Side-chain edits in a minibinder against a Ralstonia DUF3617 protein

How can a small helical protein cover a surface that mixes oily side chains with charged and polar ones? Nonpolar groups generally benefit from leaving water, while polar groups need new partners when they do. The target here, a DUF3617 domain-containing protein from Ralstonia, presents such a mixture across its strands and the neighboring helices and loops.

Target sequence: MKLWWSGMVLAGLAGLAACAQAQALTPGLWEGQVSFSVNGKPVAVPDEQGRSRTSVMHTDCLAAKDTADVRSTFERSFARDMPGCRITRWSHTLGTLKVAVSCDGTHTGGAGTMEASGPLSSTRFDIAGTSHVQHPQFGPMTSGFRYQGRYLGACKS

Starting binder, 70 residues: MKEKMNPFYKLANFMKLTWLLALFPLIAPATKGIEEDAREFIRLFSEAIGSQEAFEKLKEFIKEMEKKAQ

Backbone model:
Amino acid sequence: MKLWWSGMVLAGLAGLAACAQAQALTPGLWEGQVSFSVNGKPVAVPDEQGRSRTSVMHTDCLAAKDTADVRSTFERSFARDMPGCRITRWSHTLGTLKVAVSCDGTHTGGAGTMEASGPLSSTRFDIAGTSHVQHPQFGPMTSGFRYQGRYLGACKS
Amino acid sequence: MKEKMNPFYKLANFMKLTWLLALFPLIAPATKGIEEDAREFIRLFSEAIGSQEAFEKLKEFIKEMEKKAQ
Repeated sequence: MKLWWSGMVLAGLAGLAACAQAQALTPGLWEGQVSFSVNGKPVAVPDEQGRSRTSVMHTDCLAAKDTADVRSTFERSFARDMPGCRITRWSHTLGTLKVAVSCDGTHTGGAGTMEASGPLSSTRFDIAGTSHVQHPQFGPMTSGFRYQGRYLGACKS
Repeated sequence: MKEKMNPFYKLANFMKLTWLLALFPLIAPATKGIEEDAREFIRLFSEAIGSQEAFEKLKEFIKEMEKKAQ
């Protein structure tokens, strides 16, 4: 009796988890923020006024037609620029995105891996990632980024 | 080109830019000419955050640096 109840509860939870997987971003105005690092140290970049910044802010209008097919959008970007790379992990479960990419060194300057993960919902995300590159001259190199997004509302017409 | 700036296209771009950071040794000791190349790299990198055209220029810059290293 007790074992059967536990089994039914587990099966029910598995079904609920499967139903909660695919969540598209809400169409509209989004604010984005990105920062980069090398070996754990922030990378400073000039803004439009030449001021040194470690974080870059931007806004984008996300059209409804662009909210689906998230993985395919990601794959097209990599196939264009880095054909020696392939996605080795793509999951979005329990509100967390996890992505991994492996590169064999063809047209990429070195072999290695990339990974990114973090919370992702229809109205916000906070994704951090790293690259691990076997540099042909300097050996193993590591760099990272943090990309945050939040929904602001309707796009201005 | 606008559609390529959606958040997931940008995520892919930021992963690629992060890879390029590891290829260009910003932490390497200063040598003759390296400071000028580092300045140009960071200029193109900053533009590539928001521009696919600048991303293409950054890729060409990296290719030229690889040729000079041979």

Every gain, loss or lack of change described here, like every structure, is estimated by computation rather than measured. Each step edits the best binder so far, called the parent, and is compared with it. Edited residues always belong to the binder.

1. What happens on changing Leu11 to Lys in the first helix? The edit is strongly disfavored by the calculation, and the parent stays. Leucine sits among the target's Phe74, Ile127, Phe145 and Tyr147, whereas the lysine variant cannot be placed reliably on the target. There are no new contacts to inspect, but the cost of burying a charge in this oily pocket is a likely cause.

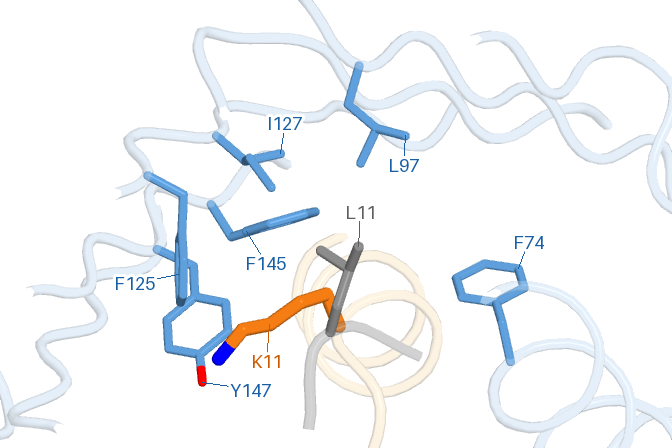
Leu11 to Lys, overlaid on the parent's pose near target Phe74, Ile127, Phe145 and Tyr147, with the old side chain gray, the new one orange and target residues blue. Each close-up shows one of several predicted models, with close polar atoms joined by dashes; the description keeps to bonds found in a majority of the models.

2. What about Leu11 to Trp, with Ser46 to Met in the second helix? The pair is predicted to diminish binding greatly and is dropped. Tryptophan keeps leucine's partners and also reaches target Trp90, Leu97 and Val99, while methionine keeps target Val45 and trades Pro46 for Val56. Binder Phe8, Ala12 and Met15 lose contacts, so the large ring may unsettle the helix, although either edit could be responsible.

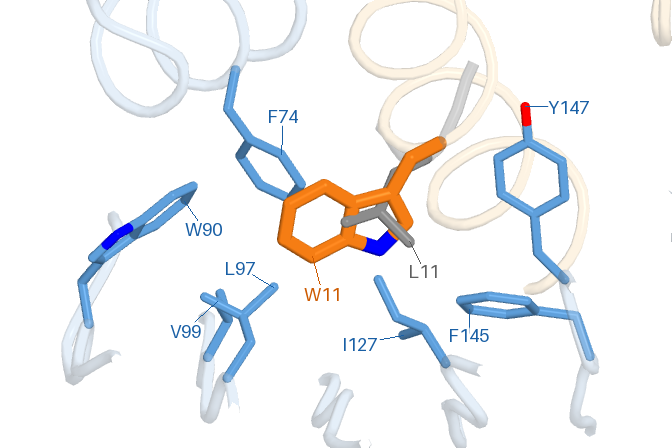
Leu11 to Trp among target Phe74, Trp90, Leu97, Val99 and Phe145.

3. How does Lys10 to Leu fare? It is predicted to be neutral, and lysine stays. This first-helix residue gives up a salt bridge with target Asp60 and a hydrogen bond to His58, retaining only its contact with Tyr147. Those polar bonds may earn little more than it costs to strip water from the groups that form them.

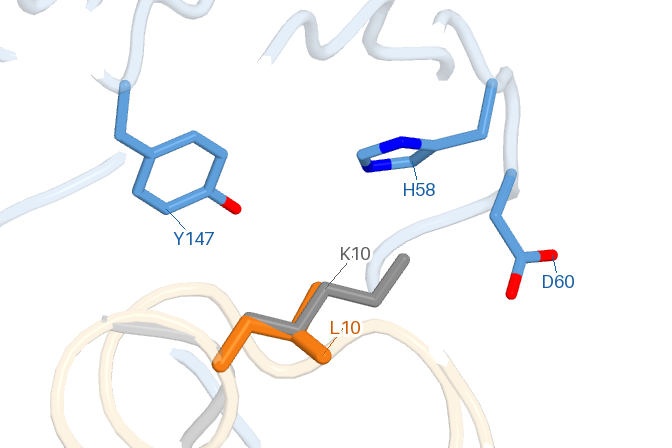
Lys10 to Leu beside target His58, Asp60 and Tyr147.

4. What follows from Tyr9 to Glu, one position earlier? The edit is predicted to be beneficial, and this variant becomes the parent. Tyrosine lies against Thr73 and Ser77 on a target helix, and glutamate keeps only Thr73. Elsewhere, binder Asn6 meets target Asp66 and binder Leu23 meets target Val133. A charged side chain may suit this polar edge better than a ring, though the contacts do not settle the reason.

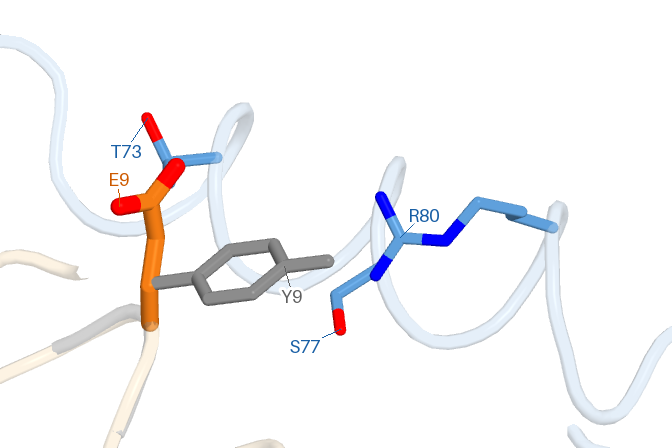
Tyr9 to Glu near target Thr73, Ser77 and Arg80.

5. What comes of Leu23 to Phe with Ala28 to Ile, further along the first helix? The calculation shows no clear preference, so neither is kept. Phenylalanine retains target Gly109 and Val133 and rests against His135, but the backbone hydrogen bond to that histidine disappears. Position 28 goes from grazing target Phe138 to having no lasting partner. The added bulk seems to find little to do.

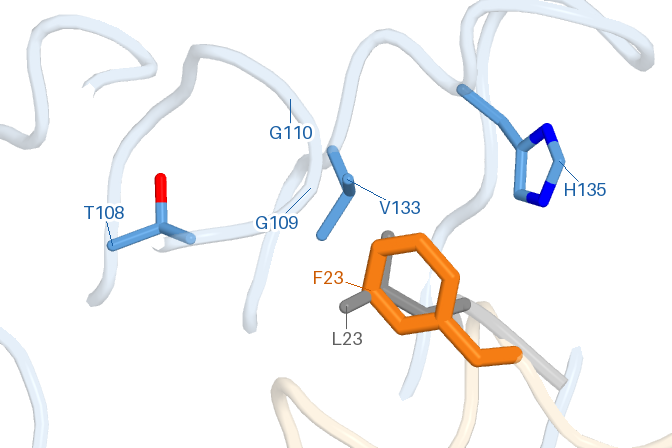
Leu23 to Phe alongside target Gly109, Val133 and His135.

6. How does the binder respond to Phe45 to Ala in the second helix and Glu66 to Val in the third? The combination is predicted to be highly deleterious and is discarded. Alanine cannot reach target Phe36 and Val45, which the ring covers, and valine loses glutamate's faint contact with target Gly109. The missing nonpolar cover is a plausible cause, but this step cannot separate the edits.

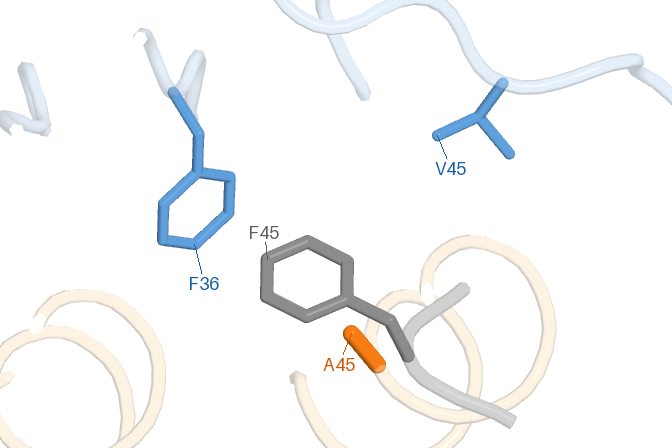
Phe45 to Ala opposite target Phe36 and Val45.

7. What does Phe14 to Ala do in the first helix? It is predicted to diminish binding sharply, so phenylalanine remains. The ring spans Val34, Phe36, Phe145 and Tyr147 on the target's strands, while alanine touches only Phe36 and Phe145. A lone methyl group probably leaves a hollow in the hydrophobic center of the interface.

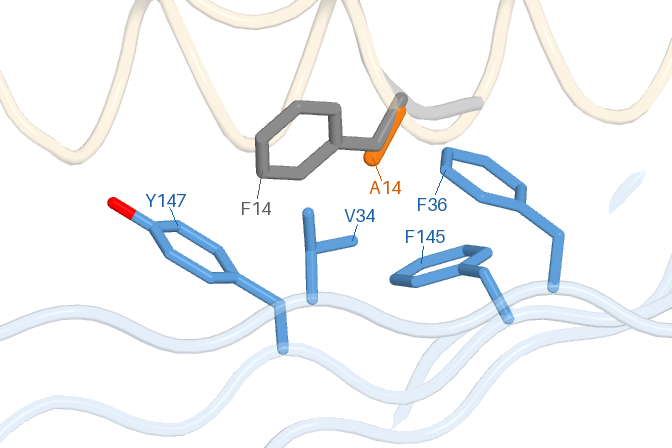
Phe14 to Ala amid target Val34, Phe36, Phe145 and Tyr147.

8. And Phe14 to Ile, together with Ala22 to Gly in the same helix? The predicted effect is neutral, leaving the parent in place. Isoleucine reaches the same target residues as phenylalanine, while glycine loosens alanine's contact with target Val133. Set beside step 7, this suggests that position 14 needs nonpolar bulk but can do without an aromatic ring.

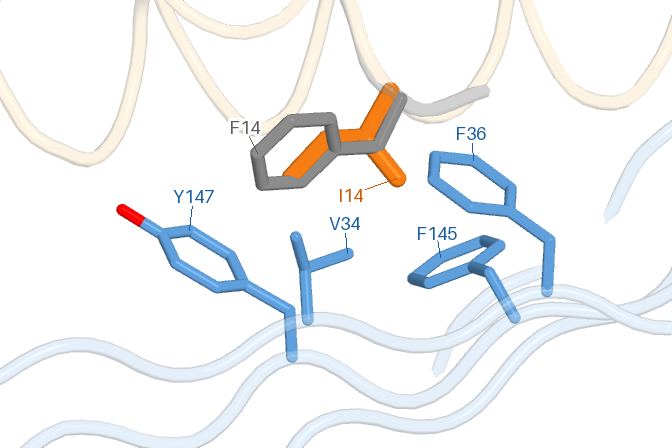
Phe14 to Ile facing target Val34, Phe36, Phe145 and Tyr147.

9. What is the effect of Pro7 to Ile with Ile42 to Leu? The pair is favored by the calculation, and both edits enter the parent. At the start of the first helix, isoleucine keeps proline's contacts with target Leu25, Leu62 and Phe125 and adds Trp30, Asp60 and Tyr147. In the second helix, Leu42 only skims target Val45 and its neighbors, where Ile42 makes steady contact with Val45. Fuller filling around position 7 is the likelier explanation, though neither edit is tested alone.

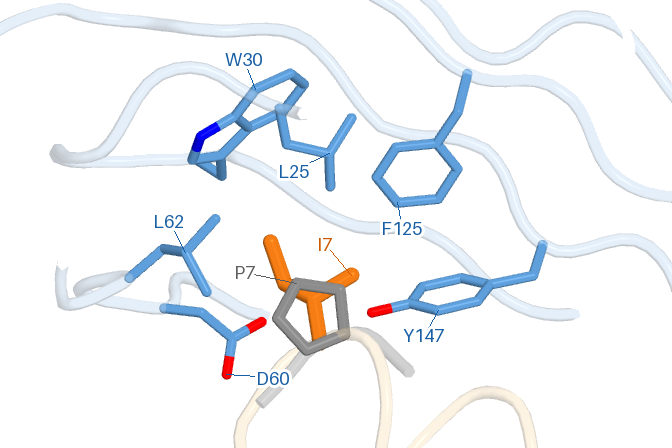
Pro7 to Ile surrounded by target Leu25, Trp30, Asp60, Leu62, Phe125 and Tyr147.

10. Where does Trp19 to Tyr lead? It is predicted to be neutral and is not carried forward. From the first helix, tryptophan fills a broad recess that includes target Met82, Cys103, Met114 and Val133, and it hydrogen-bonds to the backbone of Thr108. Tyrosine preserves much of this contact and bonds to the backbone of target Gly110 and Gly112 instead. One polar aromatic group appears able to replace the other.

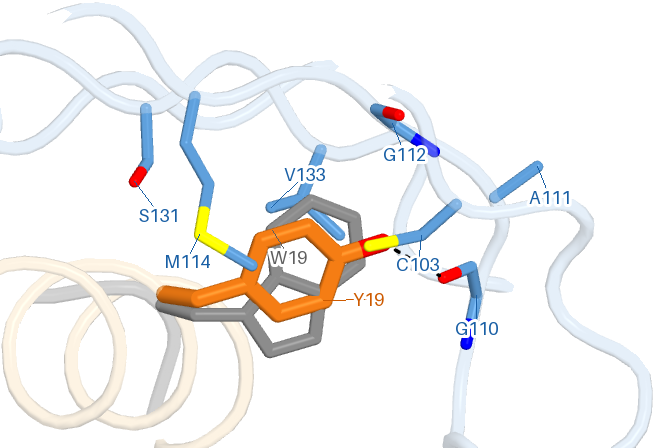
Trp19 to Tyr near target Cys103, Gly110, Gly112 and Met114.

11. What if Leu11 to Tyr accompanies Ile49 to Ser? The variant is heavily disfavored by the calculation and is set aside. Tyrosine adds target Leu97 and Ala116 to leucine's partners, but brings bulk and a hydroxyl into a nonpolar pocket. Serine, in the second helix, loses isoleucine's hold on target Val34, Phe36 and Val56. Either change could be costly, and their shares are unknown.

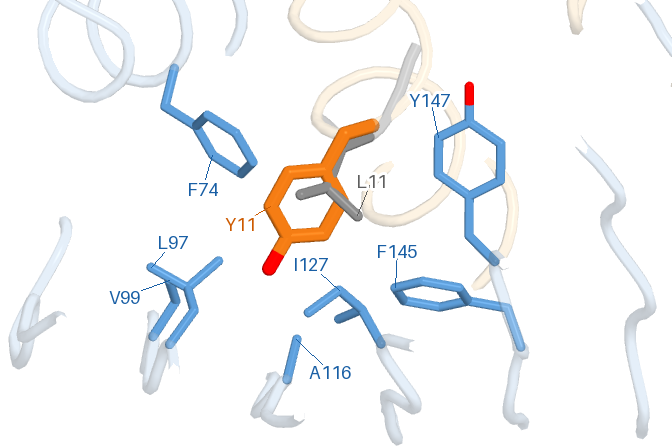
Leu11 to Tyr among target Phe74, Leu97, Ala116, Ile127 and Tyr147.

12. How does Phe45 to Ala behave alone? It is predicted to diminish binding, and the parent is retained. Contact with target Phe36 and Val45 vanishes again, supporting the idea that this patch needs cover. The penalty is smaller than in step 6, but the parent has changed too, so the difference cannot simply be assigned to Glu66 to Val.

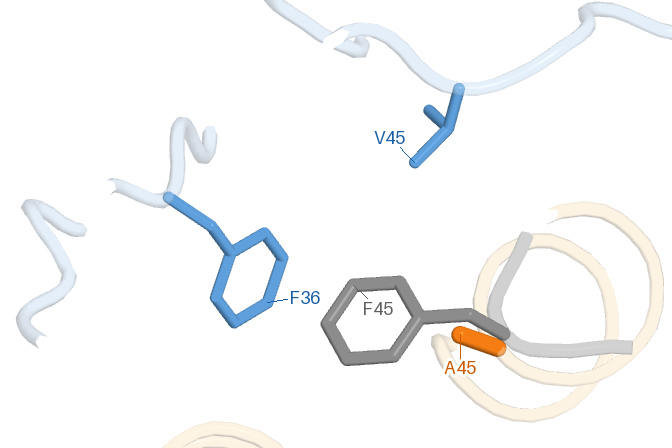
Phe45 to Ala, drawn with target Phe36 and Val45.

13. What results from Ile49 to Val? The edit is predicted to be deleterious, so isoleucine stays. Valine is just one carbon smaller, yet it only brushes target Val34, Phe36 and Val56, against which isoleucine sits firmly. Both side chains are nonpolar and branched near the backbone, which points to reach as the property that matters.

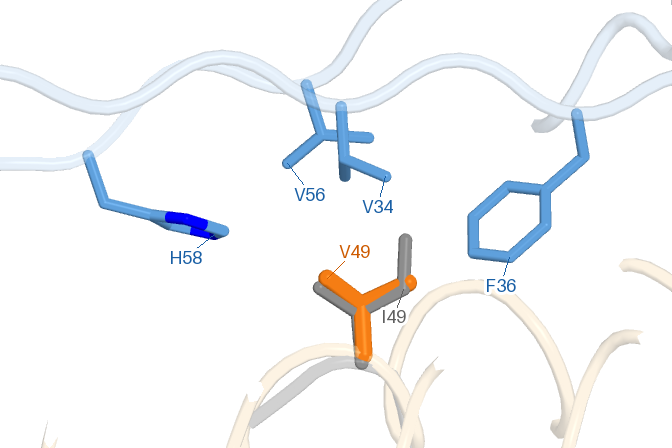
Ile49 to Val next to target Val34, Phe36, Val56 and His58.

14. What happens with Trp19 to Ile? Predicted binding is about unchanged, and the parent keeps tryptophan. Isoleucine touches only target Met82 and Met114 and lacks tryptophan's hydrogen bonds. Its binder neighbors may compensate, as Thr18, Leu20 and Leu23 pick up target Met114, Met82 and Thr108, respectively. A residue with extensive contacts can still be replaceable.

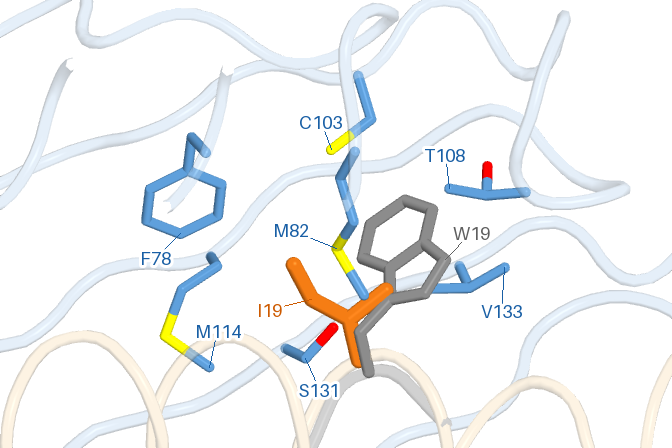
Trp19 to Ile near target Met82, Cys103, Thr108 and Met114.

15. How is Pro25 to Ile received, late in the first helix? It is predicted to boost binding and joins the parent. The side chain moves from target Phe138 to Val38 and Met141, bridging nonpolar groups on the strands. Binder Met15 also gains a backbone hydrogen bond to target Ser131, while binder Leu21 loses target Phe36. The benefit may come from the new contacts, or from restoring the backbone amide hydrogen that proline lacks and a helix normally uses.

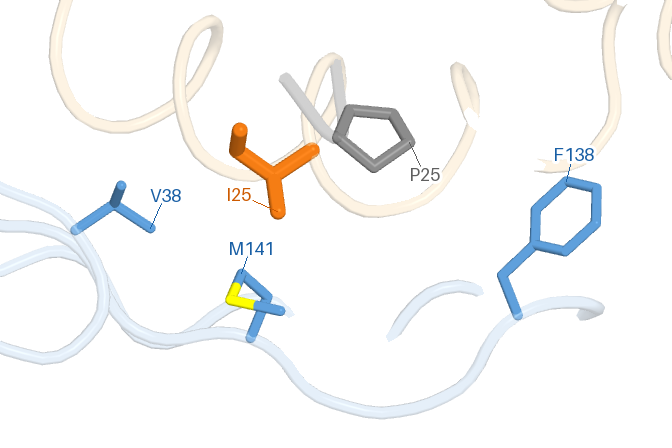
Pro25 to Ile beside target Val38, Phe138 and Met141.

16. What do Phe8 to Tyr and Ala28 to Ile do together? They are predicted to be neutral, and neither is adopted. Tyrosine keeps the first helix in touch with target Leu25 and Val70 and adds a hydrogen bond to the Leu25 backbone, which may merely replace one with water. Position 28 has no stable target partner before or after.

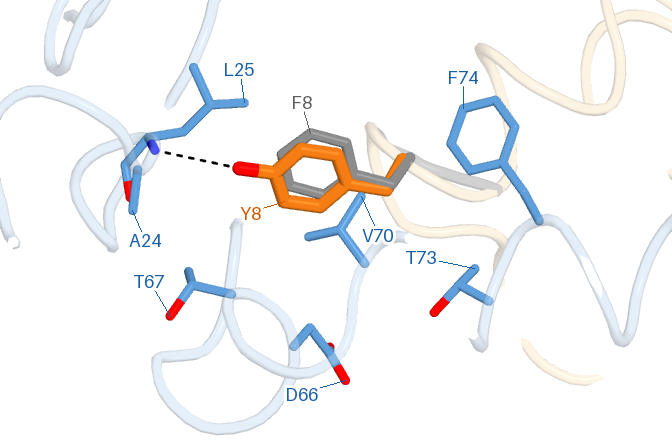
Phe8 to Tyr alongside target Leu25, Asp66 and Val70.

17. What about Phe8 to Leu with Leu26 to Val, toward opposite ends of the first helix? The pair is neither favored nor disfavored by the calculation, so the parent stands. Leu8 still meets target Leu25 and Val70. Val26 holds target Phe138 and Met141, giving up Gly139 and Pro140 for His135. Both sites seem to accept a smaller nonpolar group, although opposing effects could cancel.

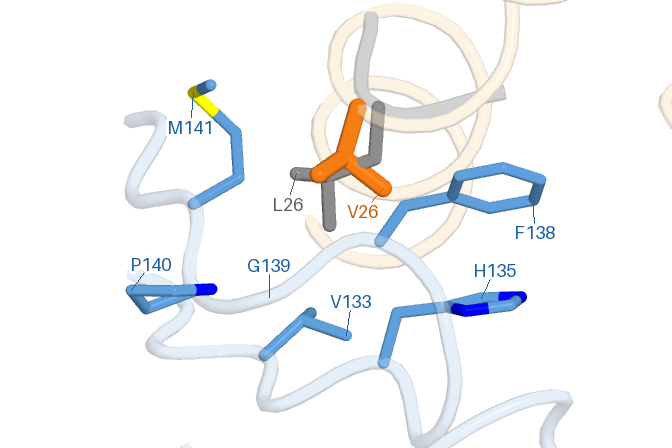
Leu26 to Val near target His135, Phe138, Gly139, Pro140 and Met141.

18. How does Glu66 to Asp compare with the parent? The predicted effect is neutral, and glutamate remains. The shorter acid preserves the hydrogen bond from the third helix to target His135 and also lies against that residue. Either carboxylate appears to serve here.

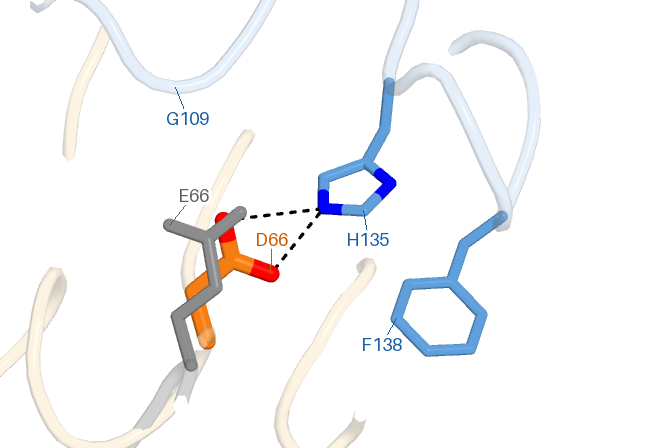
Glu66 to Asp facing target Gly109, His135 and Phe138.

19. What does Phe45 to Met bring? It is predicted to leave binding much the same and is not retained. Methionine loses target Val45 but still covers Phe36. Since alanine reaches neither, a nonpolar side chain long enough to meet Phe36 may be sufficient.

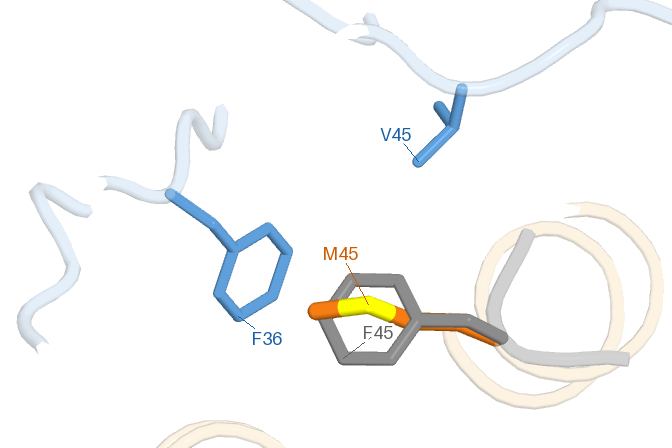
Phe45 to Met opposite target Phe36 and Val45.

The best design overall is the parent formed in step 15, carrying Pro7 to Ile, Tyr9 to Glu, Pro25 to Ile and Ile42 to Leu. The calculation strongly favors it over the start, and its interface is modelled with confidence.

Final sequence: MKEKMNIFEKLANFMKLTWLLALFILIAPATKGIEEDAREFLRLFSEAIGSQEAFEKLKEFIKEMEKKAQ

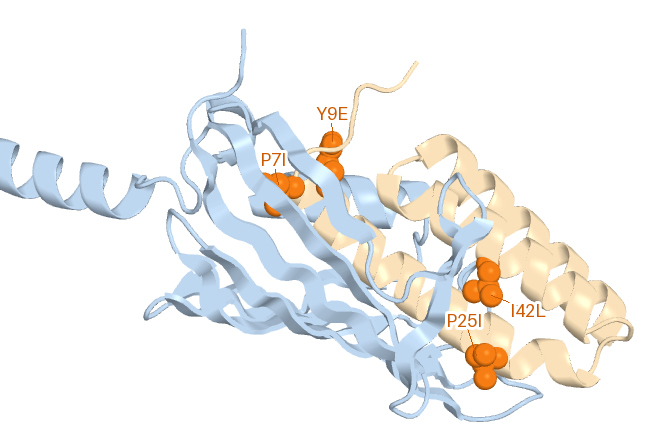
The whole final complex, with the target pale blue, the binder pale orange and the side chains that differ from the start as orange spheres.

What, then, does this target want from a binder? The predictions favor a first helix that lays well-sized nonpolar side chains along the target's strands. At binder position 11 they prefer leucine, among target Phe74, Ile127, Phe145 and Tyr147, and at position 14 a bulky group such as phenylalanine or isoleucine. From the second helix, they favor covering target Phe36 with phenylalanine or methionine at binder position 45 and isoleucine at 49. They also favor glutamate over tyrosine at 9, and isoleucine over proline at 25 and probably at 7, where it is tested only alongside Leu42.

Binder positions 8, 10, 19, 23, 26 and 66 appear to tolerate the alternatives tried, and an extra hydrogen bond or contact does not by itself bring a predicted gain. The predictions argue against a charge at position 11, probably against large rings there, and against shortening positions 14, 45 or 49 until they no longer span their nonpolar partners.